The target is a multiubiquitin domain-containing protein from an unclassified Mesorhizobium, and the sequence shown may be one domain of it. Its binding site spans strands and loops, with acidic residues alongside a nonpolar patch rich in phenylalanine and proline.

Target sequence: MSDNEHGDKHDDKHDDNFEFYIDGTLYTTDQHHLTGLQIKTIGQVQGNFLLYEEAEGDKPDMAVSDGQTVTFNRGHVRHFFSVPPATFGWN

Starting binder, a nanobody: QVQLQESGGGLVQAGGSLRLSCAASGSLFSDYYMGWYRQAPGKQREFVAISRNGRNPSAGSVKGRFTISRDNAKNTVYLQMNSLEPEDTAVYYCNVYQNGESYWGQGTQVTVSA

Structure prediction before any mutation:
């Protein structure tokens, strides 16, 4: 019965979680793919806020729509922002 | 109550540049969004650029041409618009968002002639 020497190693799957930031706060997921809405849900971002991904260098930051799929890779930490909606508050 | 004062719009030939300014005053929180949206005739209003906590996201349609900057000591944002194209013609609105509420300027017209 050698399971106790090997059995505790299955908890190492937590080390394979993917990391991302929303508004400077770190979150993790075990999913390779999340939609923009799922990302906002994990970060408790208001549904009417827009999600953007921070671009490297001089490239502009890009919108991530609620239905858009983001793919996570190990060792590539994604950085997101939320911004207020574009709607006018009154006419 | 937040008041916004915009300036810098006008008429410019394609390829030219303009710099918009917007100063906010009134009951401002320590953490607020400040930025620019635009609306062309017959089109929906679209996000241009916004600044919060040192982060300056911008729309893909203005990639590499427009730059937002912010002077927190003056509660002022600037939009430097370079390489202007006729499709940039719109009313540009300054926005402050704080504590669940948006405040909008009256808008400044930018017109880019061919």
């Amino acid at each position: 019965m050698s399971d106790n020497e090997h059995g505790d190693k299955h908890d190492d799957k937590h080390d394979d979680n993917f990391e991302f930031y929303i508004d400077g706060t770190l979150y993790t997921t075990d999913q390779h793919h999340l939609t923009g809405l799922q990302i906002k849900t994990i970060g408790q971002v208001q549904g009417n806020f827009l999600l953007y991904e921070e671009a490297e260098g001089d490239k502009p930051d890009m919108a991530v729509s609620d239905g858009q799929t983001v793919t996570f890779n190990r060792g590539h930490v994604r950085h997101f922002f939320s911004v207020p909606p574009a709607t006018f508050g009154w006419n | 109550q937040v008041q916004l004062q915009e300036s810098g719009g006008g008429l410019v030939q394609a390829g030219g540049s303009l710099r918009l300014s917007c100063a906010a005053s009134g009951s401002l929180f320590s953490d607020y969004y400040m930025g620019w949206y635009r609306q062309a005739p017959g089109k929906q209003r679209e996000f241009v650029a916004i600044s919060r906590n040192g982060r300056n996201p911008s729309a893909g349609s203005v990639k590499g041409r427009f730059t937002i900057s912010r002077d927190n000591a003056k509660n002022t944002v600037y939009l430097q618009m370079n390489s202007l194209e006729p499709e940039d013609t719109a009313v540009y609105y300054c926005n402050v968002y704080q504590n669940g509420e948006s405040y909008w300027g009256q808008g400044t017209q930018v017109t880019v002639s061919a």

Residues are numbered sequentially along each chain, without an antibody numbering scheme. All structures and binding changes described here are computed predictions, not experimental observations. Each step alters the best design so far, called the reference, and its substitutions are carried forward only if they improve on it.

## Step 1: R52→N + P57→L

In the binder's CDR2, R52 forms a salt bridge with target D23, while P57 has no stable contact. The pair leaves the nanobody a roughly equal binder in the prediction. N52 loses the bridge, but L57 rests against target F81 and binder Y97 reaches target P85. New packing may offset the lost charge pair.

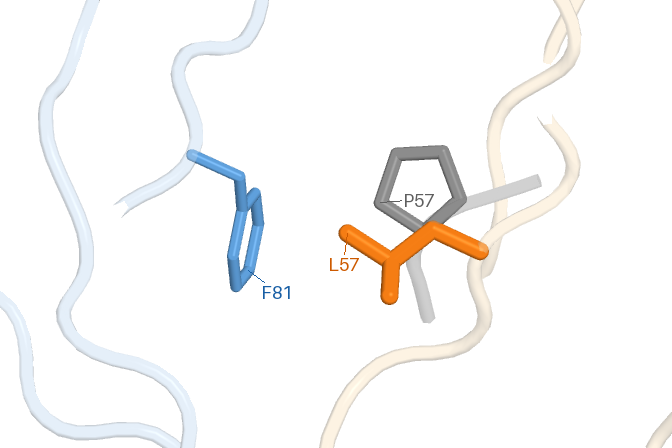
P57→L beside target F81, with the old binder laid onto the new pose; close-ups show the old side chain gray, the new one orange and target residues blue. Each close-up shows one of several predicted models, with close polar atoms joined by dashes; the description keeps to bonds found in a majority of the models.

## Step 2: Y33→F + R55→K + Y97→W

Binder Y33 (CDR1) and Y97 (CDR3) both lie against target F49 and P84, and binder R55 (CDR2) pairs with target E54. The bottom line is poorer predicted binding. The variant cannot be placed reliably, so the missing hydroxyl, shorter cation and larger ring all remain possible causes.

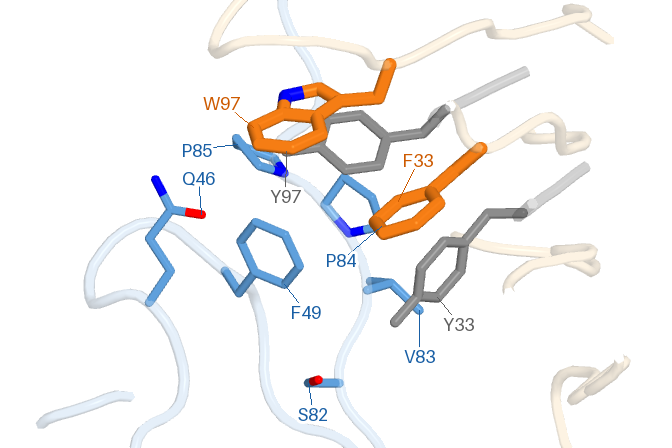
Y97→W and Y33→F near target Q46, F49, S82 and P84.

## Step 3: I50→F + R52→F + R55→Y

Binder I50 touches target P84, and the two arginines pair with target D23 and E54. Benchmarked against the reference, this variant ranks lower for predicted binding. Its pose is uncertain, but three added aromatic rings may fit poorly against a partly acidic surface.

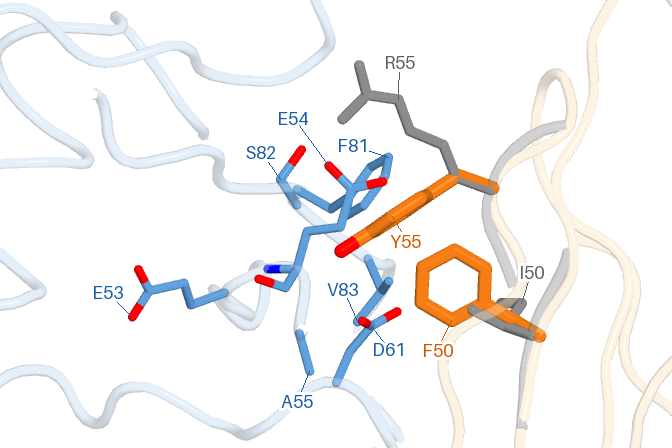
R55→Y and I50→F, laid onto the earlier pose, near target E54, D61, F81 and V83.

## Step 4: Y33→K + Y97→S

Both binder tyrosines cover target F49 and P84. Replacing them within the binding region is predicted to disfavor binding. No dependable pose emerges; plausibly, a charged chain and a small polar one make poor partners for these nonpolar rings.

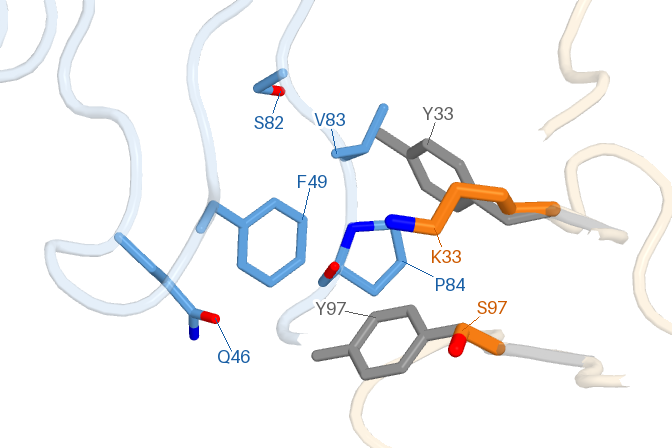
Y33→K and Y97→S, laid onto the earlier pose, near target Q46, F49 and P84.

## Step 5: R52→N + R55→K

These binder arginines supply the salt bridges to target D23 and E54. Variant versus reference is approximately a tie in computed binding. The new geometry is unresolved, although the result suggests that neither arginine is indispensable here.

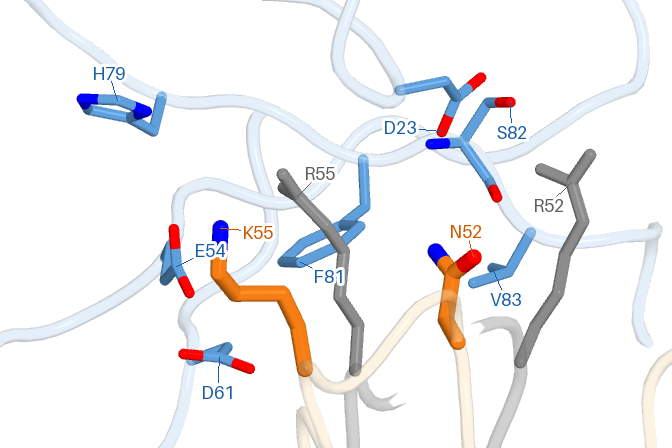
R55→K and R52→N, laid onto the earlier pose, near target D23, E54 and F81.

## Step 6: I50→R + R55→L

Binder I50 sits against target P84, and binder R55 bridges to target E54. The substitutions leave the nanobody with about the same predicted affinity. R50 forms a salt bridge with target D23 and a hydrogen bond to the backbone of target S82, while L55 leans on D23. One set of contacts appears to replace another of similar worth.

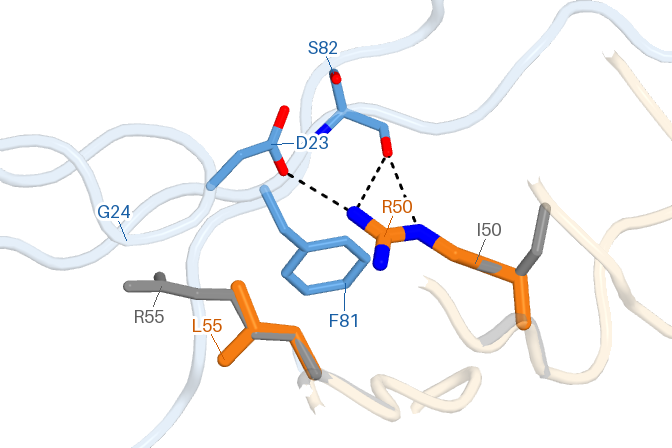
I50→R and R55→L near target D23, G24, F81 and S82, with the old binder laid onto the new pose.

## Step 7: Y33→V + I50→T + R55→P

Binder Y33 and I50 meet the target's patch around P84, and binder R55 pairs with target E54. The net result is poorer predicted binding. With no trustworthy pose, reduced nonpolar coverage and a loop constrained by proline are only conjectures.

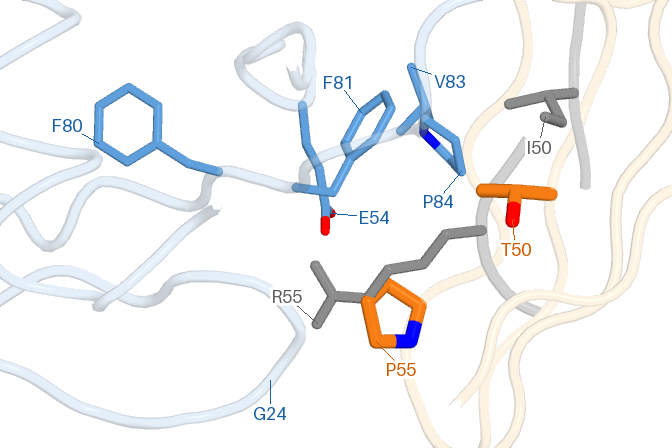
R55→P and I50→T near target G24, E54, F81 and P84.

## Step 8: P57→S

Binder P57 makes no lasting contact with the target. Set against the reference, the serine variant ranks about equally for predicted binding. S57 touches target F81, as leucine does in step 1, suggesting that this contact alone adds little.

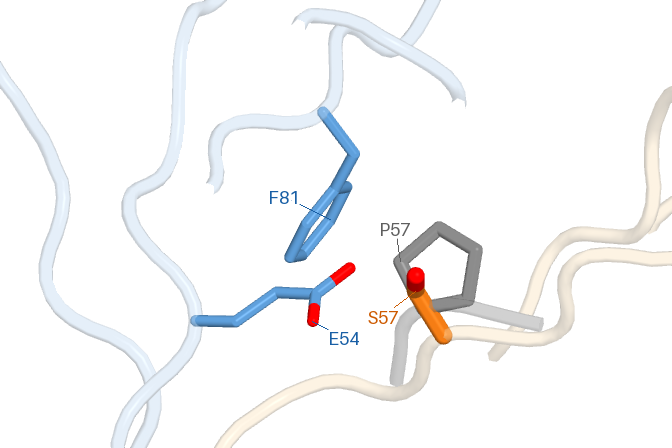
P57→S near target E54 and F81, with the old binder laid onto the new pose.

## Step 9: L28→I

L28, in the binder's CDR1, has no consistent target partner. This substitution has an essentially neutral influence on modelled binding. I28 also stays unengaged, which probably explains the tolerance. New packing elsewhere, of binder R52 against target D23 and binder Y93 against target W90, brings no evident benefit.

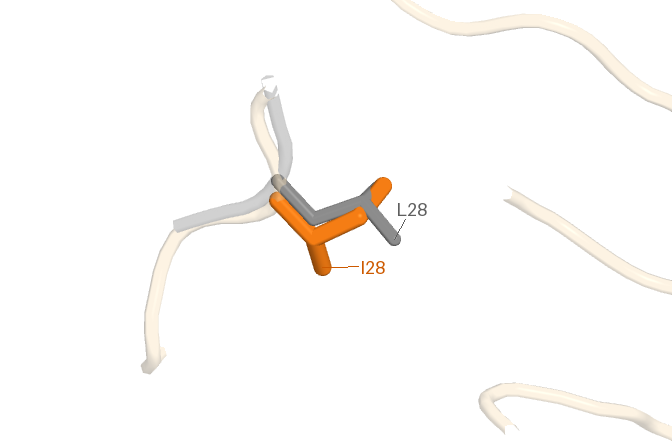
L28→I, with the old binder laid onto the new pose and no target residue close enough to draw.

## Step 10: Y33→W + R55→V

The reference is still the starting design, with Y33 against target F49 and P84 and R55 paired with target E54. In predicted binding, the advantage goes to the variant by a large margin, and it becomes the reference.

W33 keeps both packing partners and hydrogen-bonds to the backbone of target S82, while V55 settles against target D23. Binder R52 also packs against D23, and binder N53 and K63 gain hydrogen bonds to the target backbone at D23 and G57, respectively. A compact valine may let CDR2 seat more closely, though this step cannot apportion credit between the substitutions.

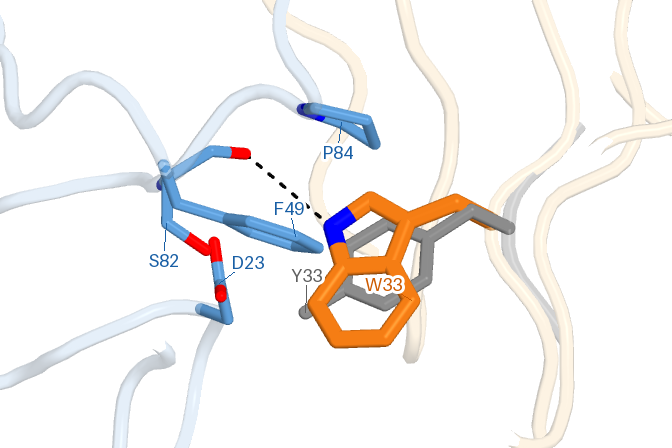
Y33→W among target D23, F49, S82 and P84, with the old binder laid onto the new pose.

## Step 11: G100→R

G100, in the binder's CDR3, only grazes target F88. The substitution leaves the nanobody a weaker predicted binder. R100 merely brushes target Q46 and F88, and these contacts do not explain the loss.

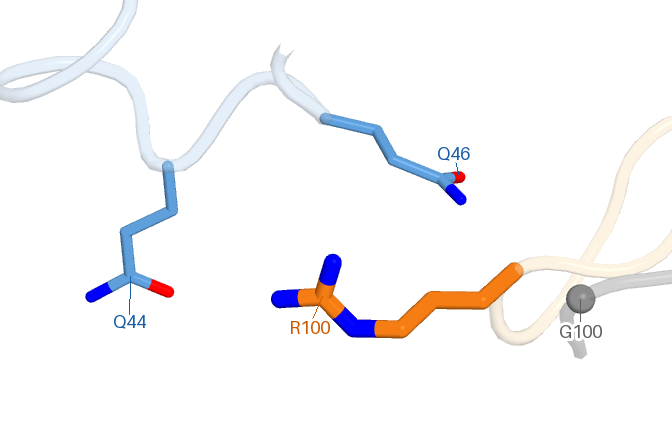
G100→R near target Q44 and Q46.

## Step 12: W33→Y + V55→R + S58→A

Binder W33 engages target F49, P84 and the S82 backbone; binder V55 meets target D23, and binder S58 skims target D61. The bottom line is much poorer predicted binding, with no reliable pose. The variant undoes step 10, which probably accounts for the drop, although S58→A may contribute.

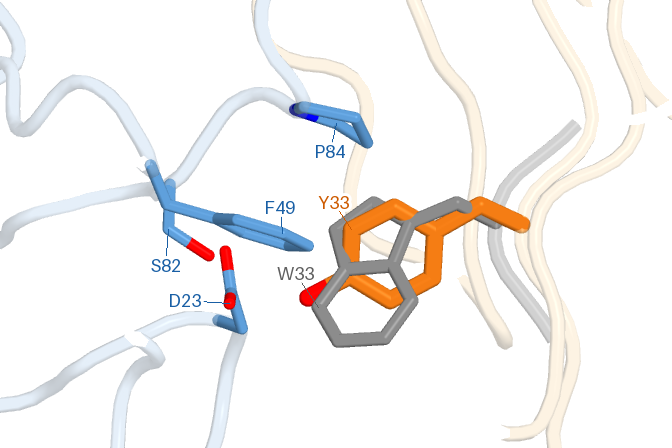
W33→Y, laid onto the earlier pose, near target D23, F49, S82 and P84.

## Step 13: Y97→I

Binder Y97 now hydrogen-bonds to target Q46 and lies against target F49, P84 and F88. Benchmarked against the reference, the isoleucine variant ranks higher for predicted binding and is carried forward.

I97 retains only P84 and F88. Binder R45 gains a hydrogen bond to the backbone of target A86, and binder S102 meets target G89. Meanwhile, binder W33 trades its bond to target S82 for packing, R52 loses its packing against target D23, and K63 loses a bond to the backbone of target A55. A smaller, branched side chain may help neighboring residues settle against the target loop bearing F88.

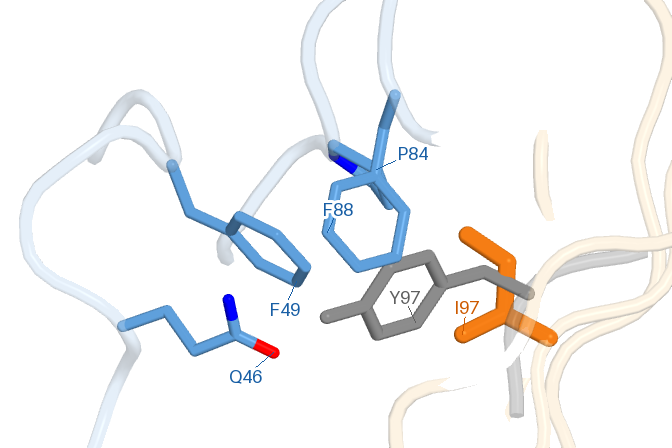
Y97→I among target Q46, F49, P84 and F88.

## Step 14: V55→K

Binder V55 rests against target D23. Lysine at this point in the binding region is predicted to disfavor binding strongly. K55 touches target G24 instead and forms no salt bridge. This isolated change suggests that a compact fit at D23 matters more than an added positive charge.

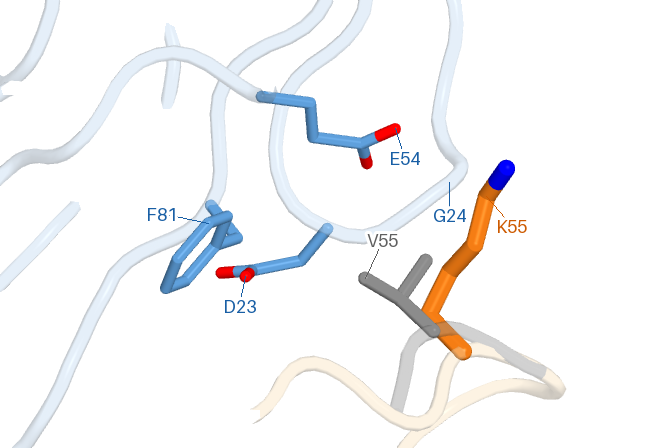
V55→K near target D23, G24, E54 and F81.

## Step 15: N53→G + V55→R

Binder N53 hydrogen-bonds to target T25 and to the backbone of target D23, the residue that binder V55 touches. In computed binding, the advantage lies heavily with the reference.

G53 loses both bonds, while R55 bridges to target E54 and touches target H79. Binder F47, I50 and R52 gain packing, whereas W33 and S102 lose some. The restored salt bridge apparently cannot compensate for losing asparagine and valine together.

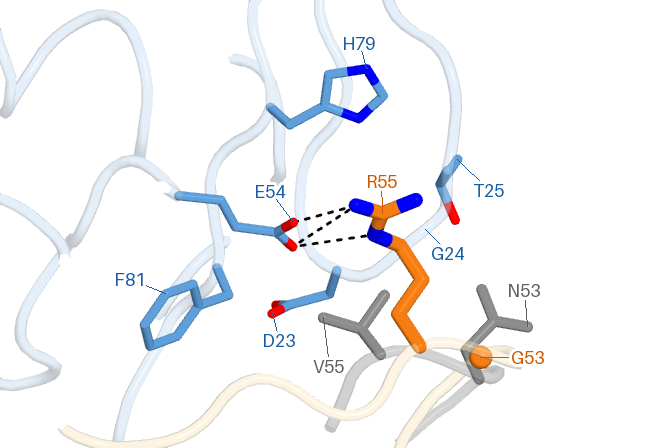
V55→R and N53→G near target D23, T25, E54 and H79.

## Step 16: F29→S + W33→Y + E101→K

Binder W33 contacts target D23, F49, S82 and P84, while binder F29 and E101 have no stable partners. The three substitutions leave the nanobody a stronger predicted binder, and all enter the reference.

Y33 keeps F49 and P84 and hydrogen-bonds to S82. S29 remains unengaged, K101 grazes target F88, and binder R52 regains packing against target D23. Reversing the charge at 101 may suit this acidic target, but no single substitution can be credited.

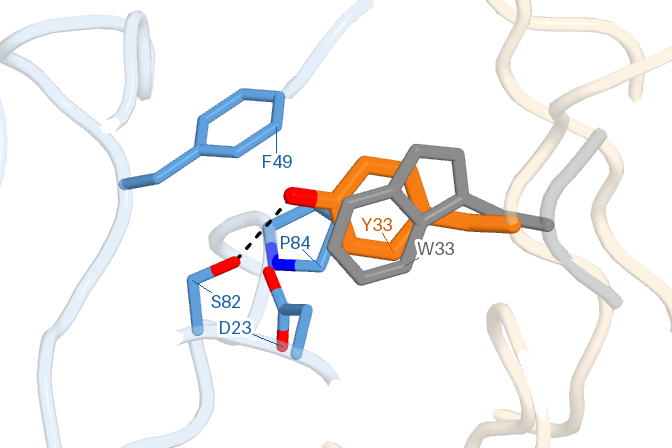
W33→Y among target D23, F49, S82 and P84.

## Step 17: G100→R

Binder G100 now lightly touches target Q46 and F88. The net result is essentially unaffected predicted binding, so glycine stays. R100 lies against Q46, and this fuller contact may offset whatever arginine costs in step 11.

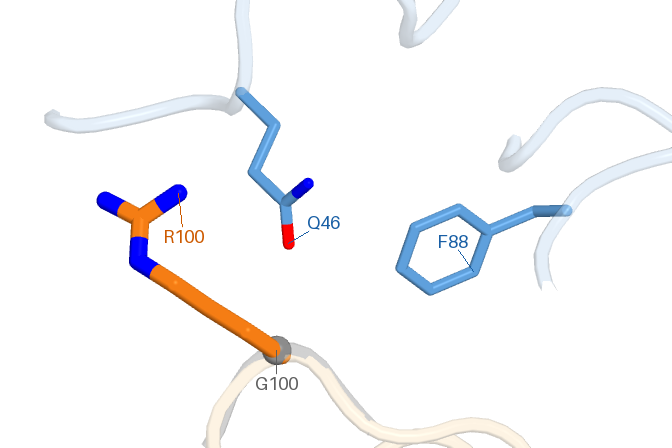
G100→R near target Q46 and F88.

## Step 18: I97→L

Binder I97 nestles against target P84 and F88. Compared with the reference, the leucine variant ranks lower for predicted binding. L97 keeps both partners and adds target F49, while binder K63 loses its packing against target D58. Since the two side chains are isomers, the position of the branch probably matters more than reaching another partner.

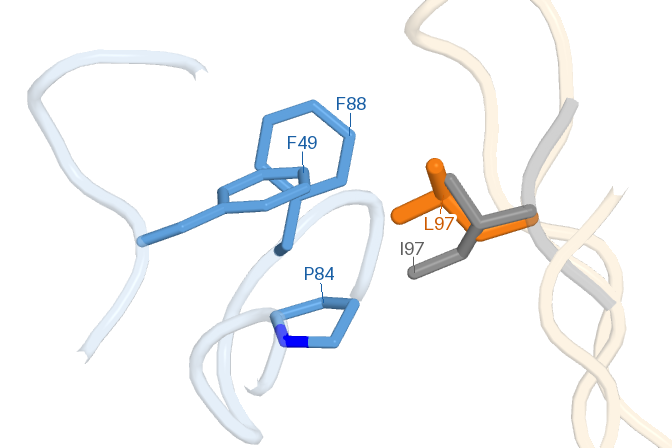
I97→L among target F49, P84 and F88.

## The resulting design

The best design is that of step 16, with far better predicted binding than the start. Its net substitutions are F29→S + R55→V + Y97→I + E101→K, and its interface is modelled with confidence.

Final sequence: QVQLQESGGGLVQAGGSLRLSCAASGSLSSDYYMGWYRQAPGKQREFVAISRNGVNPSAGSVKGRFTISRDNAKNTVYLQMNSLEPEDTAVYYCNVIQNGKSYWGQGTQVTVSA

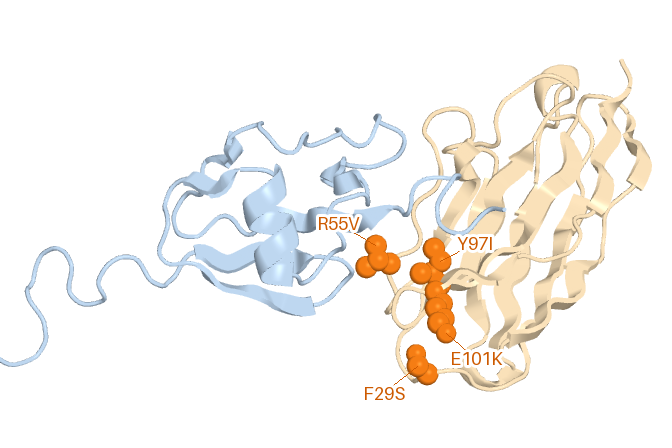
The whole final complex, with the target pale blue, the binder pale orange and side chains that differ from the start as orange spheres.

## What the target wants

At the nonpolar patch, the predictions favor tyrosine or tryptophan at binder position 33, each able to cover target F49 and P84 and hydrogen-bond at S82. At binder position 97, against target P84 and F88, they prefer isoleucine to both tyrosine and leucine. Around target D23, they favor a compact valine at binder position 55, accompanied by the hydrogen bonds of N53 and the salt bridge of R52.

The binder's framework also carries much of the modelled interface, although no step tests it. Y37, R45, F47, Y93 and W104 line the target stretch from V83 to W90, and K63 engages the target's acidic loop from G57 to D61.

The predictions argue against replacing binder V55 with lysine or arginine, despite the nearby acids, and against stripping nonpolar bulk from positions 33 and 97 together. Arginine at binder position 100 is neutral at best, and the substitutions tried at 28 and 57 offer no predicted gain.